Designing a minibinder against a bacterial gamma-glutamyl-gamma-aminobutyrate hydrolase family protein

The chemical problem here was how to grip a surface made mostly of loops, where exposed backbone and opposite charges lie among scattered hydrophobic side chains. The target was a bacterial protein of the gamma-glutamyl-gamma-aminobutyrate hydrolase family.

Target sequence: MWRSELASERVRTGPLPLVGIPSYHLVLGRVSGWVTGGYALPDHYVSAVRRAGLRPVILPGHDPAPAEEVLDGLDGLLLAGGGDVDPGRYGADASEHVYGTDTERDDLEAGLVPAALALGLPTLAICRGLQVINVAFGGTLEQHLPDRLGLTHGDPVGGLSAWHPVRVEPGSRLGAAIGSTTLDRCTSHHHQGVDRLGEGLVPVAWTDDGLVEALEAPPGGPWMTAVQWHPEATAADDPAQQALFDAFAAEVSRSRTPERTPERPPERRGADARRASR

Starting binder: MTIYELLDKAFKESLKEETFEEAAKSLLKRGKKAVKKLVKEGKKDGGLSKAYVDEAFWIRVERLKVKFGQTKENEIISAEFMEEFRKFLKEVL

The site comprised the target's V27–S32 and A94–T101 loops and a short, partly helical stretch, P156–G159. The binder met it mainly through helices 3 and 4, with help from helix 1 and a loop. All structures and binding effects that follow, however plausible, were computed and not measured. Each variant was built on the best design so far, called the reference, and compared with it.

Variant 1. With Y4->Q + Y52->W + E62->W + M82->L, the complex was predicted to form far less readily. No reliable pose emerged. In the starting design, the binder's Y4, on helix 1, had rested against target V157, G158 and G159, while the other mutated residues only grazed the site. Losing that ring or crowding the interface with tryptophans could have been responsible.

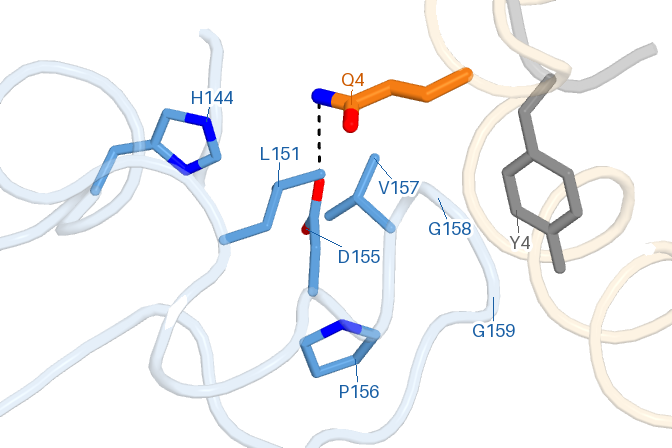
Y4->Q near target P156–G159, with the old side chain gray, the new one orange and target residues blue, as in all close-ups. The close-ups each come from a single predicted structure, whose polar contacts are dashed; the text goes by what most predictions agree on, which may be fewer bonds.

Variant 2. Carrying I59->M + K65->M, the binder was improved in predicted binding and became the reference. On helix 3, M59 kept isoleucine's contacts with target Y99 and V157 and also reached P156, plausibly because methionine is longer and more flexible. Binder position 65 lost its faint touch on target V27. Elsewhere, the binder's W58 gained packing against target V27 and G29, while its E83 lost a backbone hydrogen bond to target G33.

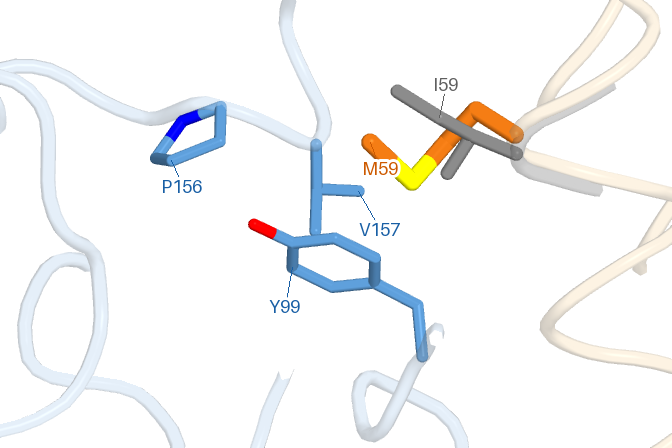
I59->M with target Y99, P156 and V157.

Variant 3. Taken together, F11->I + K12->L appeared to disfavor binding strongly in the model. Both helix 1 residues had brushed target E96. Now I11 lost touch and L12 packed against it, while binder D54 gained a salt bridge to target R30. Leucine offers a carboxylate no compensating charge, but these modest contact changes did not explain so large a drop.

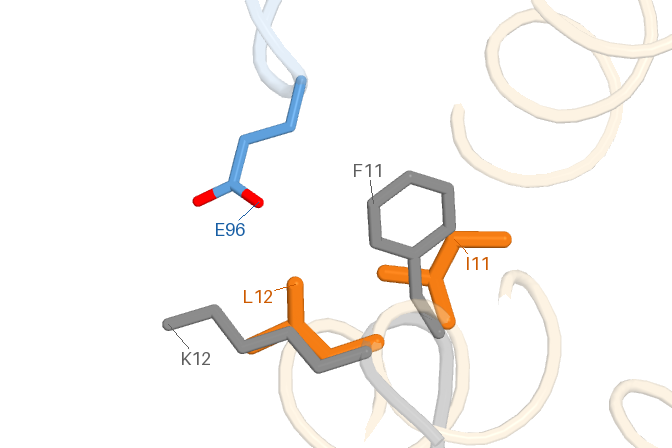
K12->L and F11->I beside target E96.

Variant 4. For K33->E + R60->S against the reference, the computed outcome was positive for binding, and both were carried forward. Binder position 33, on helix 2, had no steady target contact either way, and S60 gave up arginine's hydrogen bond to the target's V157 backbone. The gains lay elsewhere: binder K12 formed a salt bridge with target E96, and binder K67 bonded to the target's A94 backbone. A small resettling may have outweighed both the lost bond and the new approach of binder D8 to the like-charged E96.

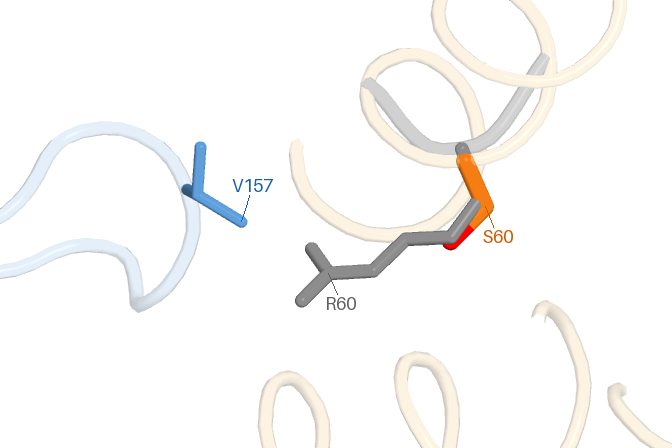
R60->S beside target V157.

Variant 5. Once the binder underwent Q70->R + R86->H, its complex was expected to form much less readily. In the binder's loop, R70 kept the hydrogen bond to the target's T101 backbone but lost the one to its side chain. On helix 4, H86 still leaned on target S32 but no longer bonded to the G29 and R30 backbone, probably being too short. Binder Y4 and W58 also shed some packing.

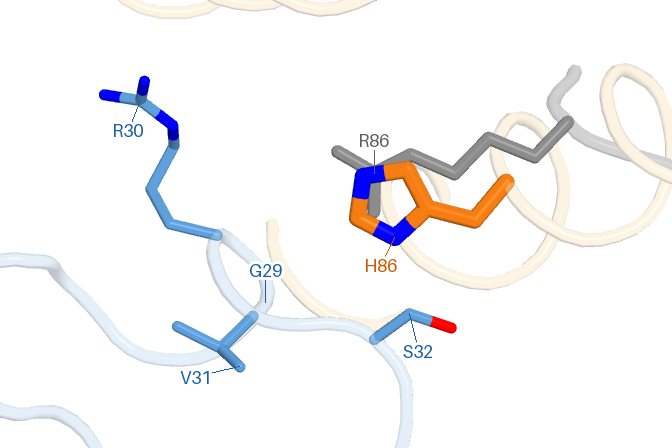
R86->H with target G29, R30, V31 and S32.

Variant 6. Carrying Y4->I + F11->Y + D54->E + A79->S, the binder was badly impaired in modelled binding. Where tyrosine had covered target V157–G159, I4 reached only G158, and binder M59 slipped off target P156. Binder Y11 and S79 kept their predecessors' contacts with target E96 and L28, while E54 lost a marginal one with target R30. Glycines leave backbone exposed, so a flat ring may suit that stretch better than a branched chain.

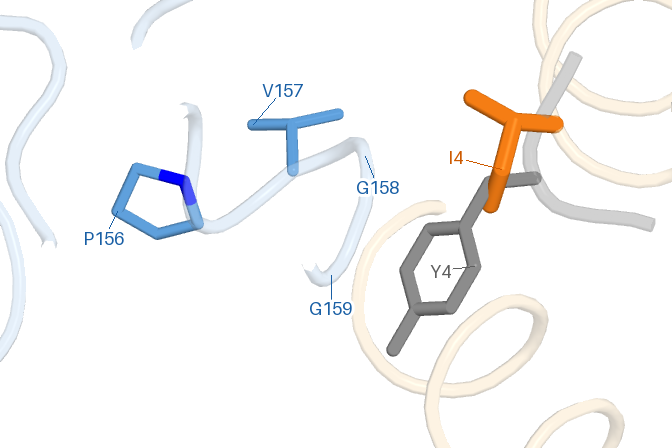
Y4->I beside target P156–G159.

Variant 7. As a pair, F11->R + W58->E appeared highly unfavorable for predicted binding. The model could not place the binder with confidence. Binder F11 had packed against target E96, and W58 across target V27, G29 and R30. Although the new charges looked complementary to E96 and R30, they probably could not replace the aromatic surfaces.

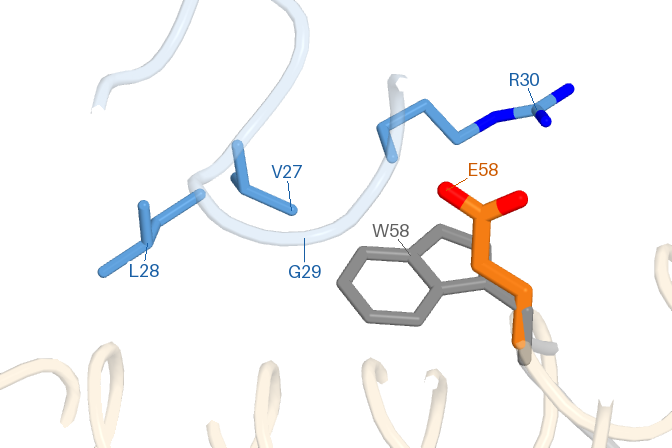
W58->E beside target V27–R30.

Variant 8. For Y4->F + E55->K, the computed outcome was roughly flat, and the reference stayed. Binder F4 still lay on target G158 and G159, though no longer on V157. On helix 3, K55 gave up glutamate's salt bridge to target R30. This suggested that neither the tyrosine hydroxyl nor that salt bridge, perhaps weakened by surrounding water, was essential.

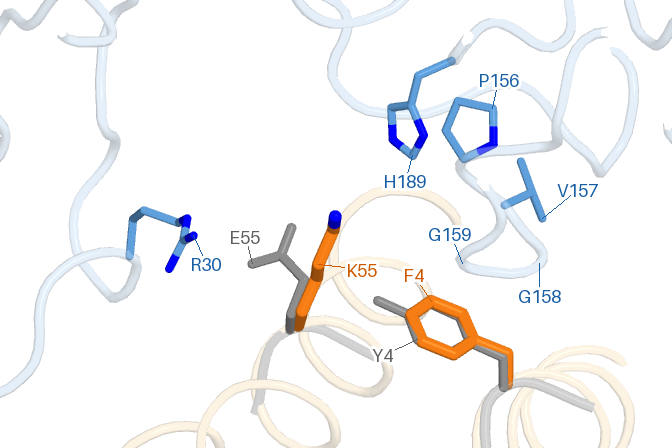
Y4->F and E55->K with target R30 and P156–G159.

Variant 9. With E55->Q + R63->E + K67->A + R86->G, the complex was predicted to form far less readily. There was no trustworthy pose. The mutations removed side chains that had bonded to the target's backbone: R63 at E96, K67 at A94, and R86 at G29 and R30. Since the E55 salt bridge had seemed dispensable, these losses were likelier causes, along with a new negative charge near target E96.

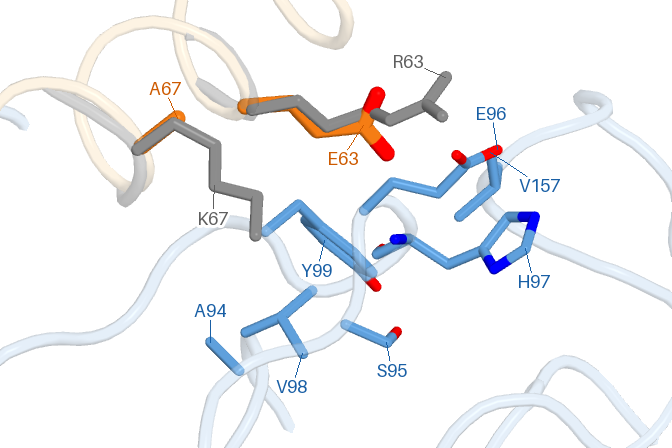
R63->E and K67->A, laid onto the earlier design's pose, with target A94–Y99 and V157.

Variant 10. Carrying M59->I + K67->R + Q70->H + I76->E, the binder was essentially unchanged in predicted binding, so the reference stood. Binder I59 packed only against target Y99, R67 lost the bond to the target's A94 backbone, and H70 made no steady contact. Binder position 76 still skimmed target L28. The contacts did not explain this tolerance, which cautioned against crediting methionine 59 alone for variant 2.

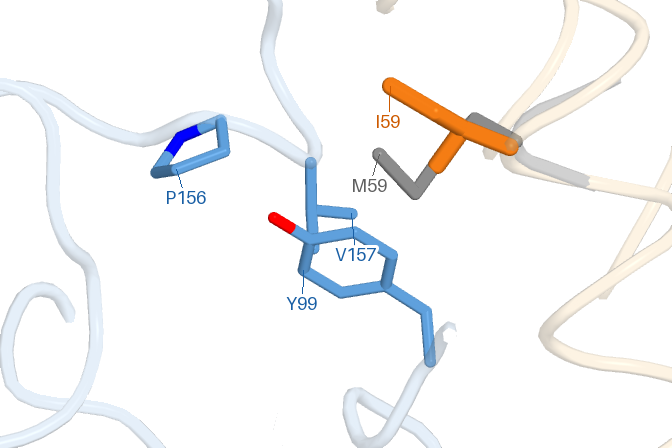
M59->I with target Y99, P156 and V157.

Variant 11. Together, F11->E + R63->A + V66->I + Q70->R appeared to disfavor computed binding severely. No dependable pose was found. Binder R63 had bonded to the target's E96 backbone while packing against Y99 and V157, a double role that alanine cannot fill. However, E11 also brought an acid toward target E96, I66 added bulk where valine had met target V98 and Y99, and R70 altered the partner of target T101.

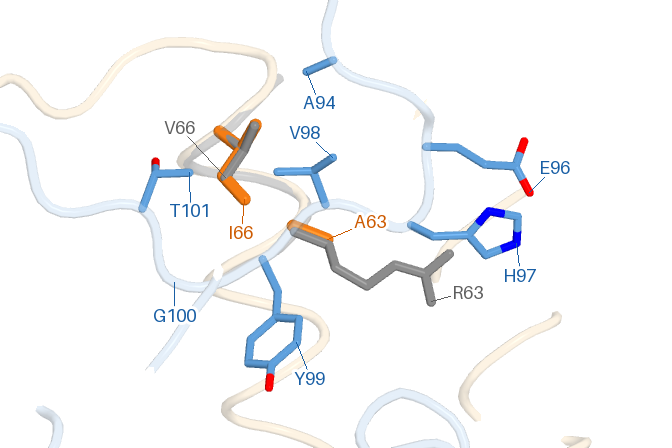
R63->A and V66->I, laid onto the earlier design's pose, with target A94 and E96–T101.

Variant 12. For Q70->H + T71->S + I76->M + S78->T, the computed outcome was positive for binding, making this the reference. Binder H70 bonded to the backbone and side chain of target T101, as glutamine had, and binder V66 gained packing there. Binder S71 made no steady contact, while M76 and T78 only grazed target L28. Histidine can both donate and accept hydrogen bonds, but its detachment in variant 10 suggested that its fit depended on the surrounding residues.

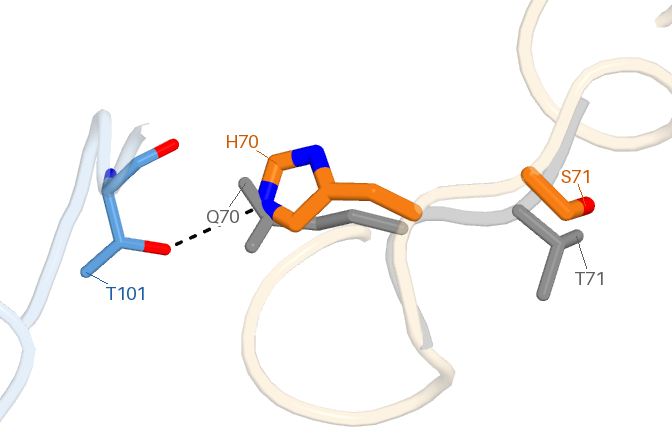
Q70->H and T71->S with target T101.

Variant 13. After D54->R + W58->Q + M59->K + R63->F, the complex was expected to form much less readily. The binder had no convincing placement. Its helix 3 lost the tryptophan covering the target's V27–R30 loop and the arginine bonded to the E96 backbone. It also brought positive charges toward target R30 and the hydrophobic Y99, P156 and V157 patch. Any of these could have contributed.

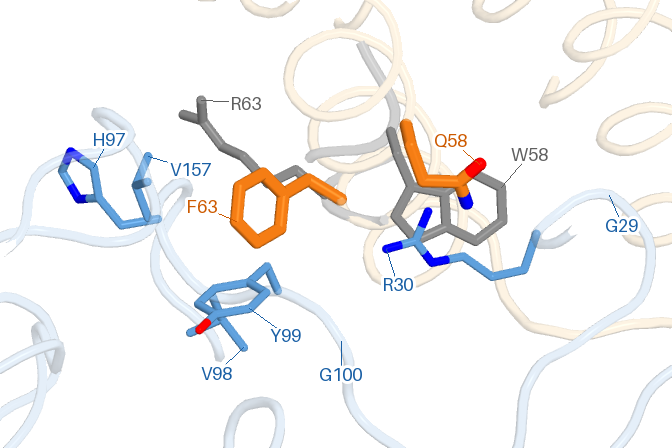
R63->F and W58->Q, laid onto the earlier design's pose, with target G29, R30, H97–G100 and V157.

Variant 14. Carrying Y4->G + F11->Y + E62->Q + A79->E, the binder was heavily impaired in predicted binding. Its pose was too uncertain to read. Glycine removed the ring lying on target G158 and G159 and may have loosened helix 1, while E79 put a charge where alanine had met target L28. The other mutations were milder, at binder positions that had faced target E96, Y99 and G100.

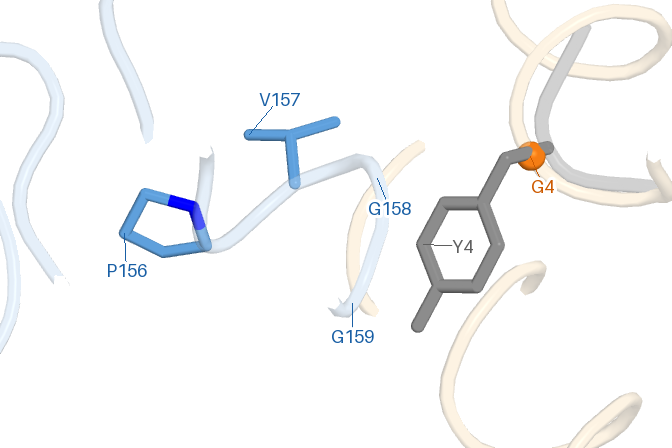
Y4->G beside target P156–G159.

Variant 15. Taken together, W58->Q + A79->H appeared to disfavor modelled binding sharply. Binder Q58 packed against target R30 and hydrogen-bonded to its backbone and side chain, but lost tryptophan's cover of V27 and G29. Binder H79 still contacted target L28. The new bonds probably did not repay the lost burial, although the larger residue at 79 could have shared the blame.

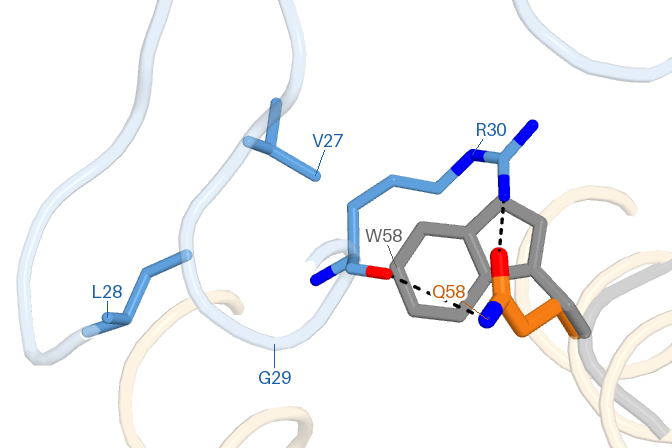
W58->Q with target V27–R30.

The best design overall was variant 12, which combined K33->E + I59->M + R60->S + K65->M + Q70->H + T71->S + I76->M + S78->T. It had a confidently modelled interface and was predicted to bind far better than the start.

Final binder: MTIYELLDKAFKESLKEETFEEAAKSLLKRGKEAVKKLVKEGKKDGGLSKAYVDEAFWMSVERLMVKFGHSKENEMITAEFMEEFRKFLKEVL

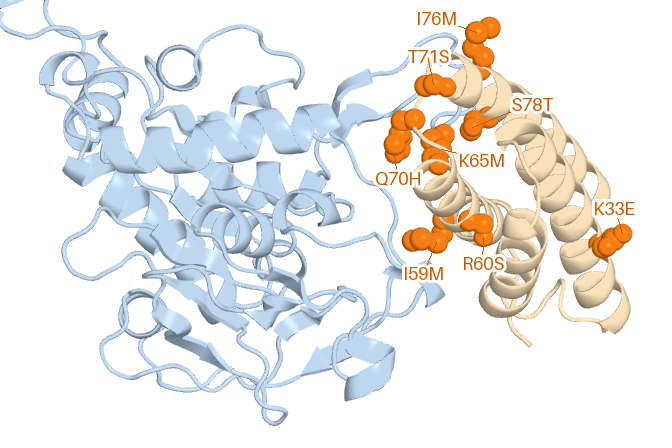
The final complex, with the target pale blue, the binder pale orange and side chains differing from the start as orange spheres.

What did this target want? Mutations always came in groups, so these preferences were inferences. The predictions favored broad rings against exposed loops and glycines: tryptophan at binder position 58 over target V27, G29 and R30, and tyrosine or phenylalanine at 4 over target G158 and G159. They favored hydrophobic residues around target Y99, with methionine or isoleucine at binder 59 and valine at 66.

For polar contacts, the predictions favored arginines at binder 63 and 86, reaching the target's backbone at E96 and at G29 and R30. Histidine or glutamine at binder 70 suited target T101. The best design also kept binder F11 and K12 near target E96, and the small A79 against target L28, whereas the E55 salt bridge seemed optional. The predictions argued against trading the rings for smaller or polar residues, replacing the arginines at 63 and 86, placing arginine at 70, or adding charge against the target's hydrophobic patches.